The target is a Schlafen AlbA-2 domain-containing protein from an unclassified Acinetobacter: MTDYFQNLVLQLLQEPSEQEWLEFKENYHSAEEIGERISALSNGACLCNKRYGYLVFGIKDHDQSIVGTNFDPKKQKAKGNEDLEFWLLARLNPRIDFKIHELDIDGKHLVVFEIPATSGSPVSFLHEAYIRIGSYTKKLKDYPDKAKKIWQSMETDWSAEICPDATLQDLDPIAIATARQLFIPHQYYCAGSGTKEPVNQ

The starting design is an 85-residue minibinder: SKLKDMLLKRLFAIRDAIDAKATAEVKNGVSPKKAFKKAEKLLKKGYKAVMRAAKKAGLKEAERDLRKIKKMIKEVFKELEKKYS

A model of the two together, with the target as the first chain:
Amino acid sequence: MTDYFQNLVLQLLQEPSEQEWLEFKENYHSAEEIGERISALSNGACLCNKRYGYLVFGIKDHDQSIVGTNFDPKKQKAKGNEDLEFWLLARLNPRIDFKIHELDIDGKHLVVFEIPATSGSPVSFLHEAYIRIGSYTKKLKDYPDKAKKIWQSMETDWSAEICPDATLQDLDPIAIATARQLFIPHQYYCAGSGTKEPVNQ
Amino acid sequence: SKLKDMLLKRLFAIRDAIDAKATAEVKNGVSPKKAFKKAEKLLKKGYKAVMRAAKKAGLKEAERDLRKIKKMIKEVFKELEKKYS
């Protein structure tokens, strides 16, 4: 909860509101909405060559004014009194290591979801992948050219780095199969070229 | 803790592999009920291995989180079964 995240939000507020990798919300609505947004912003960050997508609560989207939110992501329960973060992780595939940050700007409480860009495959929520088109969240299957670009994507070497526990994968053949499955669609598409630029500095 | 994070990541890696296998089976004509019941059995096996490691390390918070996550993943497999049925 430092000057770093305050500066990040101020930088994000300089972006146009119609970004594939950035969404502002005034308040929490539902866990399902967040799950769909994480899918869309991870996929969108990939398409835009960003390291991260961002979902920020406490900001009015239309005029980008900072109004704050009462959303408490650590206490918010999803359906059935389940922890919000675990509920989301269970429904997102492949696993995505998003982080939730809380900060204040001028006494206004903000919540930031920092969402790693996907690489090599779309992120789905309950087997439906999403993207942002304009200011709307849409199903990726309706935009096959964008889906193809995500399947062809490759991060830099540090992003595509093989897990340091590769020797332990001999003890878990299911985990090895998962890693190899990330590249099955590539036989029908050429790998995308280009260096991915980090969003954060 | 770092060891708890590693154990959680391992459970999700197992989930990802099981999900991919069940999805491929459904696309190849296996009934969703059969594919996702098999997925639940595989999840139980992978979960037991990860839970054994957490118990050996005395990581009570990891044990609690692993139980919650395993239950939620099982619920998701049931939701996916309905989606494909």
């Amino acid at each position: 909860m430092t000057d770093y995240f305050q500066n990040l939000v101020l930088q994000l507020l300089q972006e146009p509101s119609e970004q594939e990798w950035l969404e502002f919300k005034e308040n929490y609505h539902s866990a399902e909405e967040i799950g769909e947004r994480i899918s869309a912003l991870s996929n969108g960050a990939c398409l835009c060559n960003k390291r991260y997508g961002y979902l920020v609560f406490g900001i009015k989207d239309h005029d980008q004014s900072i109004v704050g939110t009462n959303f408490d992501p650590k206490k918010q329960k999803a359906k059935g009194n389940e922890d919000l973060e675990f509920w989301l992780l269970a429904r997102l595939n492949p696993r995505i290591d998003f982080k939730i940050h809380e900060l204040d700007i001028d006494g206004k409480h903000l919540v930031v979801f920092e969402i790693p860009a996907t690489s090599g495959s779309p992120v789905s929520f309950l087997h439906e992948a999403y993207i942002r088109i304009g200011s709307y969240t849409k199903k990726l299957k309706d935009y096959p050219d964008k889906a193809k670009k995500i399947w062809q994507s490759m991060e830099t070497d540090w992003s595509a780095e093989i897990c340091p526990d590769a020797t332990l994968q001999d003890l878990d053949p299911i985990a090895i199969a998962t890693a190899r499955q990330l590249f099955i669609p590539h036989q029908y598409y050429c790998a995308g070229s280009g260096t991915k630029e980090p969003v954060n500095q | 803790s770092k060891l708890k994070d590693m154990l959680l990541k391992r459970l999700f890696a197992i989930r990802d592999a099981i999900d991919a296998k069940a999805t491929a089976e459904v696309k190849n004509g296996v009934s969703p009920k059969k594919a996702f019941k098999k997925a639940e059995k595989l999840l139980k096996k992978g979960y037991k291995a990860v839970m054994r490691a957490a118990k050996k390390a005395g990581l009570k918070e990891a044990e609690r989180d692993l139980r919650k996550i395993k239950k939620m993943i099982k619920e998701v497999f049931k939701e996916l079964e309905k989606k494909y049925s």

The site centres on a short target helix carrying F86, W87, L89, A90 and R91. Beside it are the acidic strand residues E82 and D83, a loop running from L92 to R95, and another loop bearing L126 and H127. The binder's helix 1 mainly meets the end of that helix and the loops, while its helix 3 stretches from target E82 across to H127. All structures and effects on binding here are computed rather than measured, so they may be mistaken. Each variant is built on the best design so far, which I call the reference.

The first variant combines R15→F in helix 1 with I73→H in helix 3, and predicted binding is greatly reduced. In the reference, binder R15 hydrogen-bonds to the backbone of target A90 and L92, while binder I73 only grazes A90. Phenylalanine cannot donate those bonds, which is a plausible cause, but the variant has no reliable pose and the two effects cannot be separated.

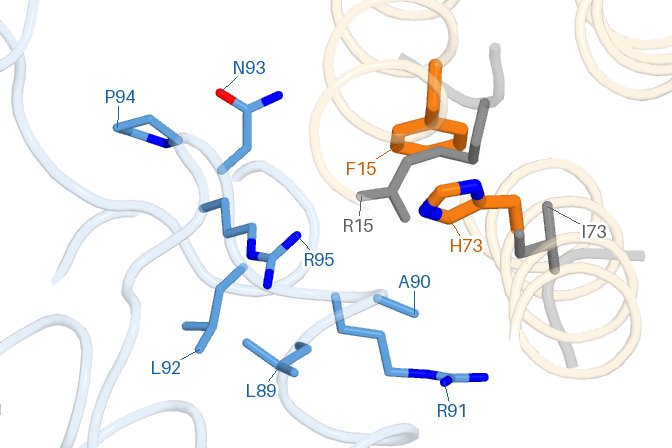
R15→F and I73→H near target L89 to R95, with old side chains gray, new ones orange and target residues blue. Here and below, any dashes link polar atoms that lie close in one sampled model; the text follows the consensus of the predictions, so the two can differ.

With D19→T alone, in helix 1, predicted binding is sharply reduced. Binder D19 hydrogen-bonds to target N93 and H127 and rests against the histidine, linking both loops. The variant cannot be placed with confidence, but a short, neutral threonine probably cannot bridge them as a carboxylate does.

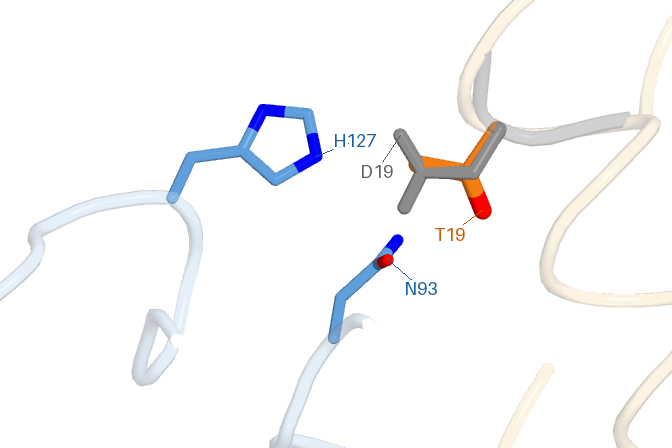
D19→T laid onto the reference pose, with target N93 and H127.

Pairing A13→E in helix 1 with D65→S in helix 3 leaves predicted binding much reduced. Binder A13 has no consistent target contact, whereas D65 lies against target F86. Serine may cover less of that ring, or the added glutamate may be unwelcome. There is no trustworthy pose to settle it.

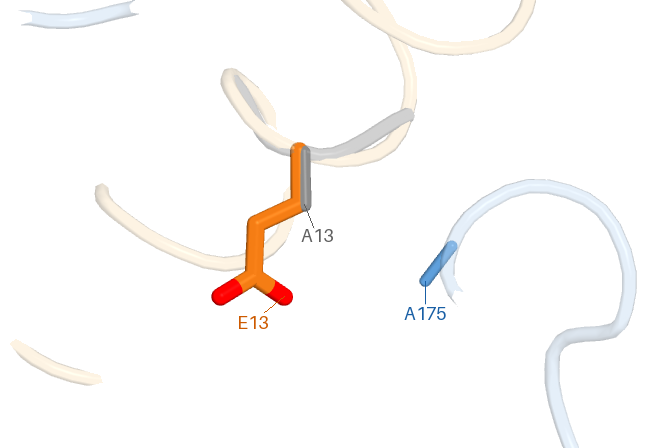
A13→E laid onto the reference pose, with target A175.

Next come D16→N in helix 1 and E79→K in helix 3. Predicted binding is strongly reduced. Binder D16 only brushes target N93, P94 and R95, but E79 forms a salt bridge with target R91. Lysine would put a positive charge beside that arginine, making it the likelier culprit, although it is not tested alone and the new contacts are uncertain.

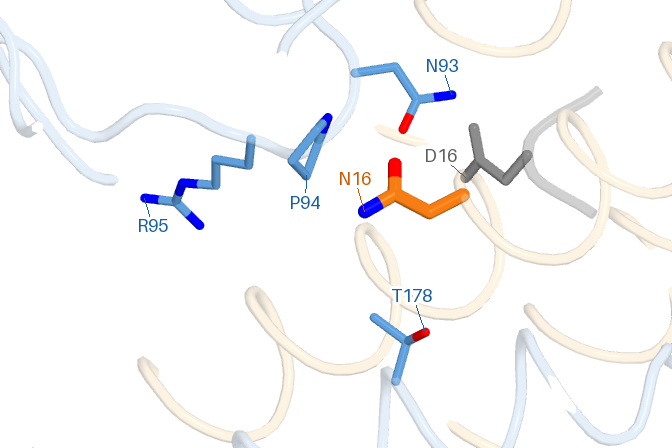
D16→N with target N93, P94, R95 and T178.

When R15→K is combined with K70→Y in helix 3, predicted binding is greatly reduced, and no convincing pose emerges. Binder K70 has no regular partner on the target. At position 15, lysine keeps the charge but lacks the broad guanidinium group suited to reaching the backbone of both target A90 and L92.

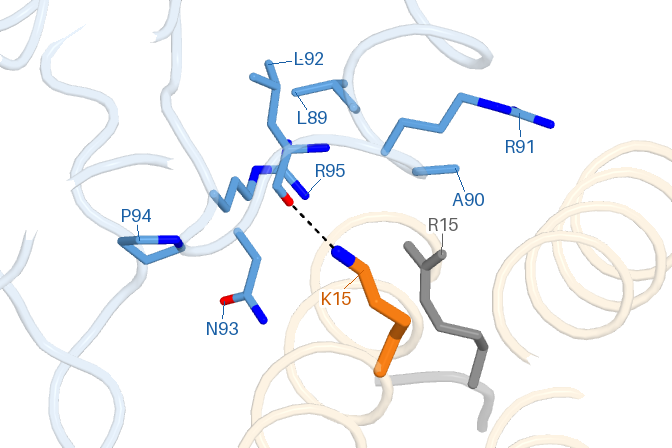
R15→K beside the target stretch from L89 to R95.

For R15→K by itself, predicted binding is reduced. The lysine still hydrogen-bonds to the backbone of target L92 but merely leans on A90. The binder shifts, bringing its L8, F12 and T23 against target F86, A90 and H127, respectively. That extra packing apparently does not compensate, which suggests that arginine's hydrogen-bonding geometry matters beyond its charge.

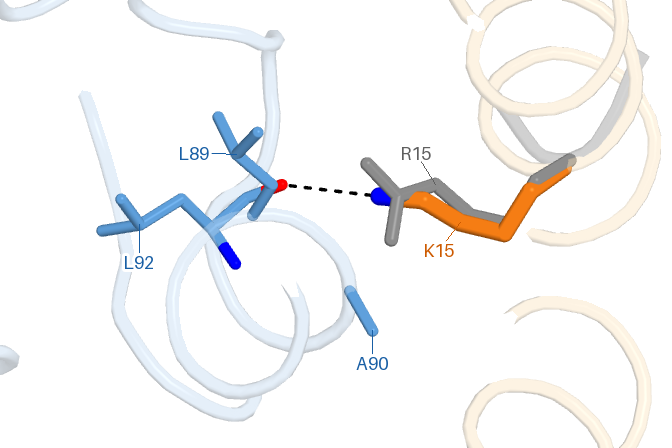
R15→K with target L89, A90 and L92, the old binder laid onto the new pose.

Making M72→K and E75→K together in helix 3 gives heavily reduced predicted binding. Binder M72 lies against target E82, F86 and W87, and binder E75 sits near the like charge of E82. Lysines might seem a good match for that glutamate, yet no dependable pose results. One possibility is that a charge at position 72 fits poorly beside the target's aromatic rings and R91.

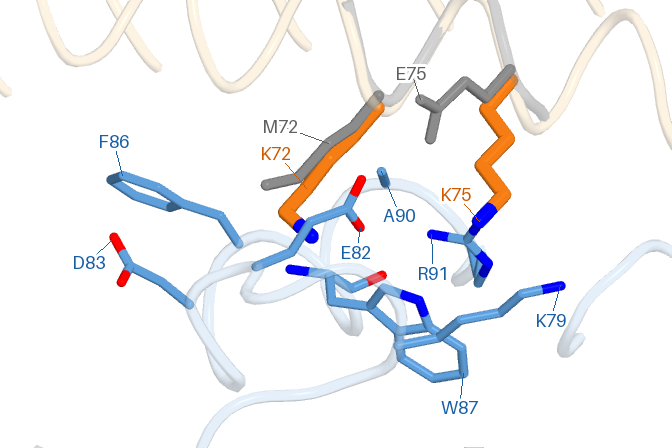
M72→K and E75→K laid onto the reference pose, with target residues including E82, F86, W87 and R91.

The helix 1 replacements L8→I and R15→Y leave predicted binding greatly reduced. Binder position 8 gives up a faint contact with target R95. The tyrosine sits against target A90 and R95 and hydrogen-bonds to the A90 backbone, but the bond to L92 is gone. As the pose moves, binder D19 also loses its bond to target N93, so the ring may be unsettling the polar contacts along this loop.

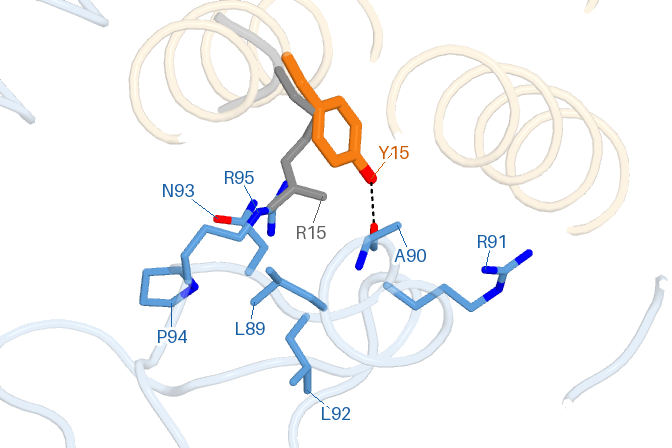
R15→Y with target L89 to R95, including A90, L92 and N93.

Another variant carries A17→E in helix 1 and D65→N in helix 3, and its predicted binding is far reduced. Binder A17 hardly reaches target T178, and asparagine is about the size of the aspartate resting on target F86. With no reliable pose for the variant, the contacts do not explain so large a loss.

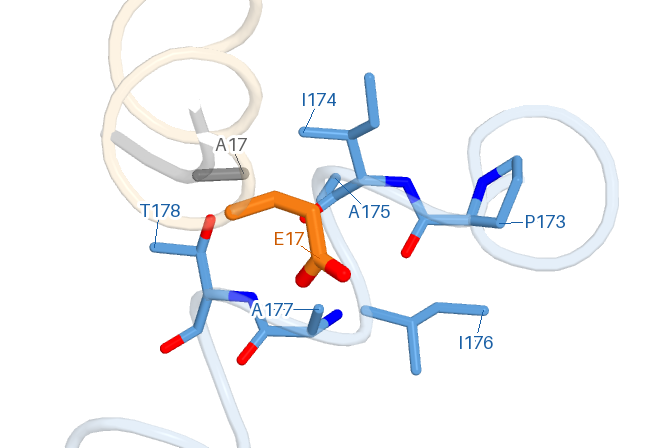
A17→E laid onto the reference pose, with target P173 to T178.

With the single replacement M72→N, predicted binding is greatly improved. Where methionine lay against target E82, F86 and W87, asparagine keeps the E82 contact, leaves the rings and hydrogen-bonds to both E82 and R91. A neutral amide can donate to a carboxylate and accept from an arginine, which probably suits a spot between opposite charges. The pose also adjusts, bringing binder T23 against target H127 and binder K71 against E82. This variant becomes the reference.

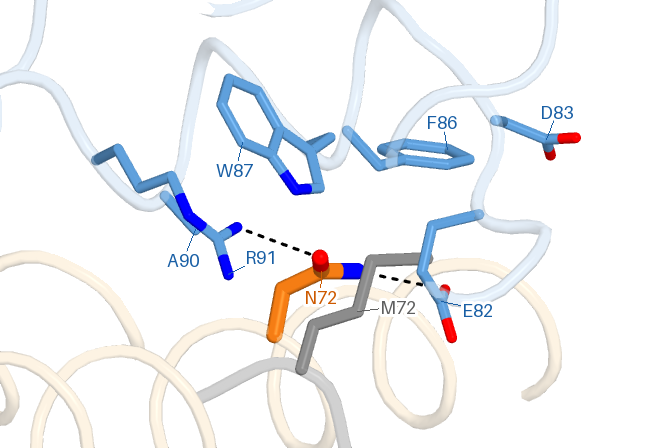
M72→N among target E82, D83, F86, W87, A90 and R91.

On that background, R10→M in helix 1 plus D65→G gives sharply reduced predicted binding. The methionine gains only a glancing contact with target I176, and glycine nearly loses touch with target F86. In the shifted pose, binder E79 and L80 no longer rest on target L126, nor binder K83 on H127. Glycine may loosen helix 3 as well as remove packing, though its effect is not isolated.

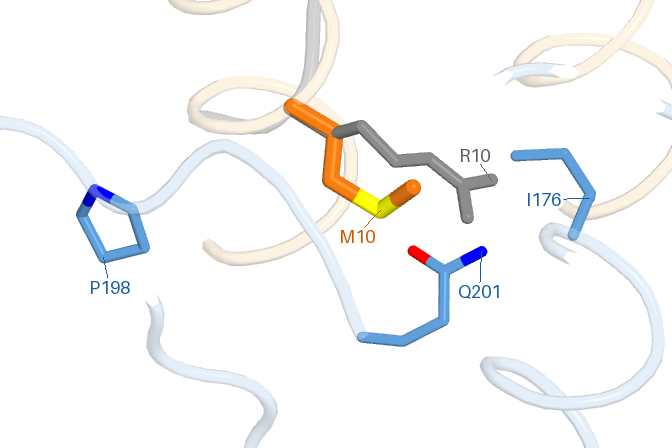
R10→M with target I176, P198 and Q201, the old binder laid onto the new pose.

Tried on its own, R15→F leaves predicted binding strongly reduced, with no credible placement of the binder. This replacement is therefore enough to do the damage, presumably because a phenyl ring cannot supply the hydrogen bonds to the backbone of target A90 and L92.

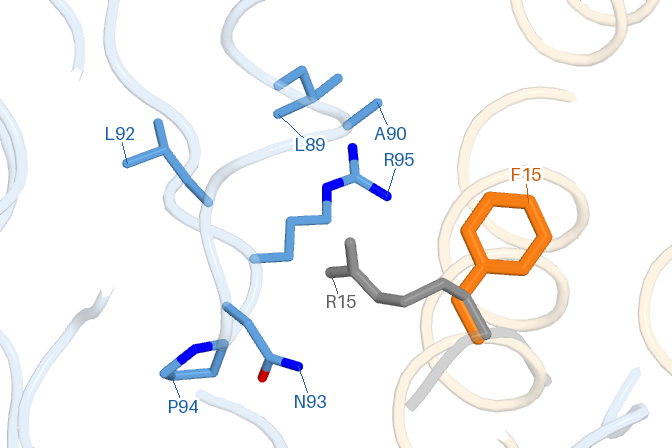
R15→F laid onto the reference pose, with target L89, A90 and L92 to R95.

For N72→D, predicted binding is reduced by a wide margin. Aspartate still touches target E82, but the hydrogen bonds to E82 and R91 disappear and like charges now sit together. The pose changes, and binder K71 loses its packing against E82. Since the side chains are so similar in shape, the neutral amide with its donor group looks like the important feature.

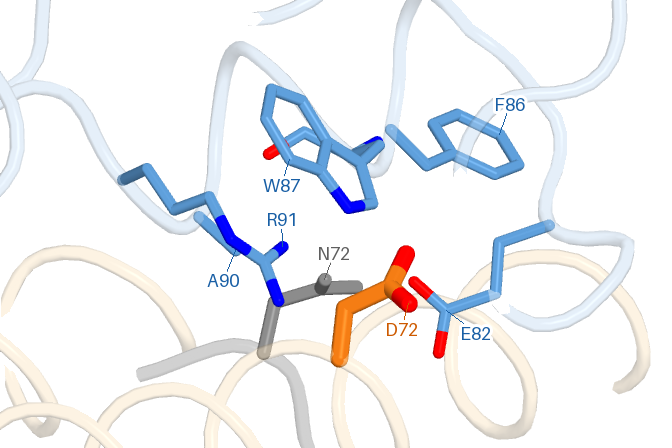
N72→D with target E82, F86, W87, A90 and R91.

Combining D5→E in helix 1 with K71→H in helix 3 gives improved predicted binding. Binder D5 only skims target R95, whereas the longer glutamate forms a salt bridge with it. Binder position 71 trades packing and a salt bridge with target E82 for a hydrogen bond to the same residue, and the pose shifts. The extra reach at position 5 is an appealing explanation, but neither replacement can be credited alone. Both join N72 in the new reference.

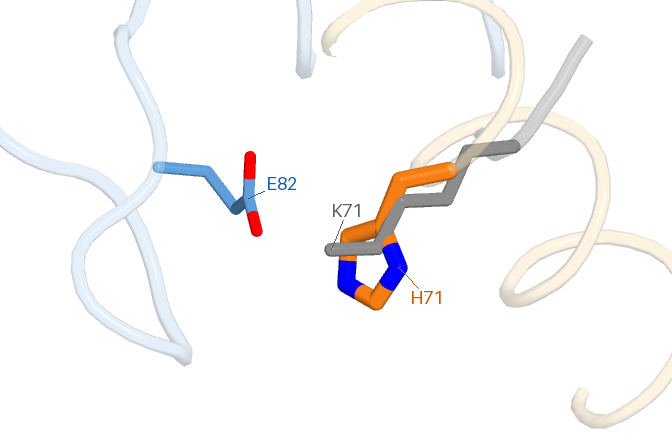
K71→H beside target E82.

After D65→H alone, predicted binding is greatly reduced. The aspartate lies against target F86, and although histidine could in principle stack on that ring, no firm pose is found. Serine, asparagine and glycine here also appeared in losing variants, so the negative charge may matter, but the F86 contact does not explain why.

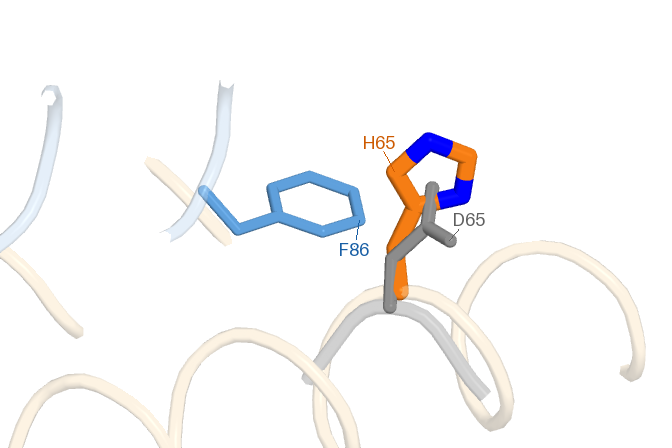
D65→H laid onto the reference pose, with target F86.

Putting R15→K into the current reference leaves predicted binding much reduced. Lysine again keeps the backbone bond to target L92 and loses the one to A90. The binder moves so that its K9 meets target R95 and its F12 meets A90, while binder E5 loses the R95 salt bridge and binder V76 comes off target L126. A conservative replacement thus seems to disturb both contacting helices.

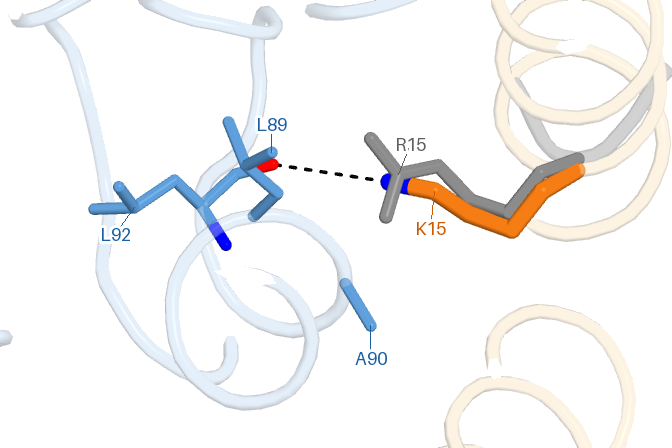
R15→K near target L89, A90 and L92, with the old binder superimposed on the new pose.

With R15→K and K21→E together in helix 1, predicted binding is strongly reduced. Binder position 21 goes from no steady contact to a slight touch on target Q181. Binder K15 bonds only to the backbone of target L92, and the shifted pose again lacks the contacts of binder E5 with R95 and binder V76 with L126. The resemblance to R15→K alone suggests that losing arginine is the main problem.

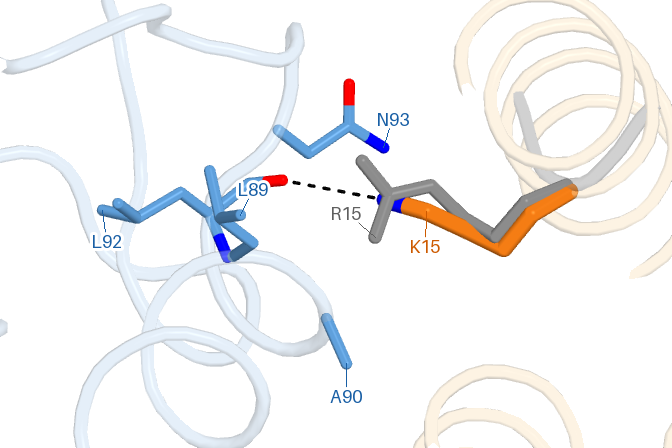
R15→K with target L89, A90, L92 and N93, the old binder laid onto the new pose.

The best design overall carries D5→E, K71→H and M72→N. Its predicted binding is greatly improved over the start, and its interface is modelled with confidence.

Its sequence is: SKLKEMLLKRLFAIRDAIDAKATAEVKNGVSPKKAFKKAEKLLKKGYKAVMRAAKKAGLKEAERDLRKIKHNIKEVFKELEKKYS

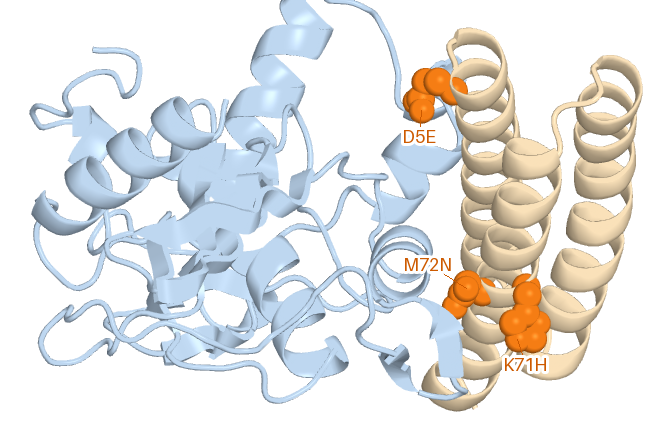
The final complex, with the target pale blue, the binder pale orange and the side chains from D5→E, K71→H and M72→N as orange spheres.

On binder helix 1, the predictions favor arginine at 15 to bond to the backbone of target A90 and L92, and aspartate at 19 to link target N93 and H127. On helix 3, they favor a neutral amide at 72, between target E82 and R91, and aspartate at 65 against F86. Glutamate at 5 and histidine at 71 are favored as a pair, reaching target R95 and E82.

The rest of the modelled interface rests on positions never changed alone. Binder F12, I69, V76 and L80 supply hydrophobic packing, T23 and Y84 meet target H127, and binder K68, E79 and K83 pair with target D83, R91 and E128. The predictions argue against lysine or an aromatic ring at 15, threonine at 19, a charge at 72 and giving up the aspartate at 65. At this site, a matching charge or size appears to count for little unless the hydrogen bonds are kept too.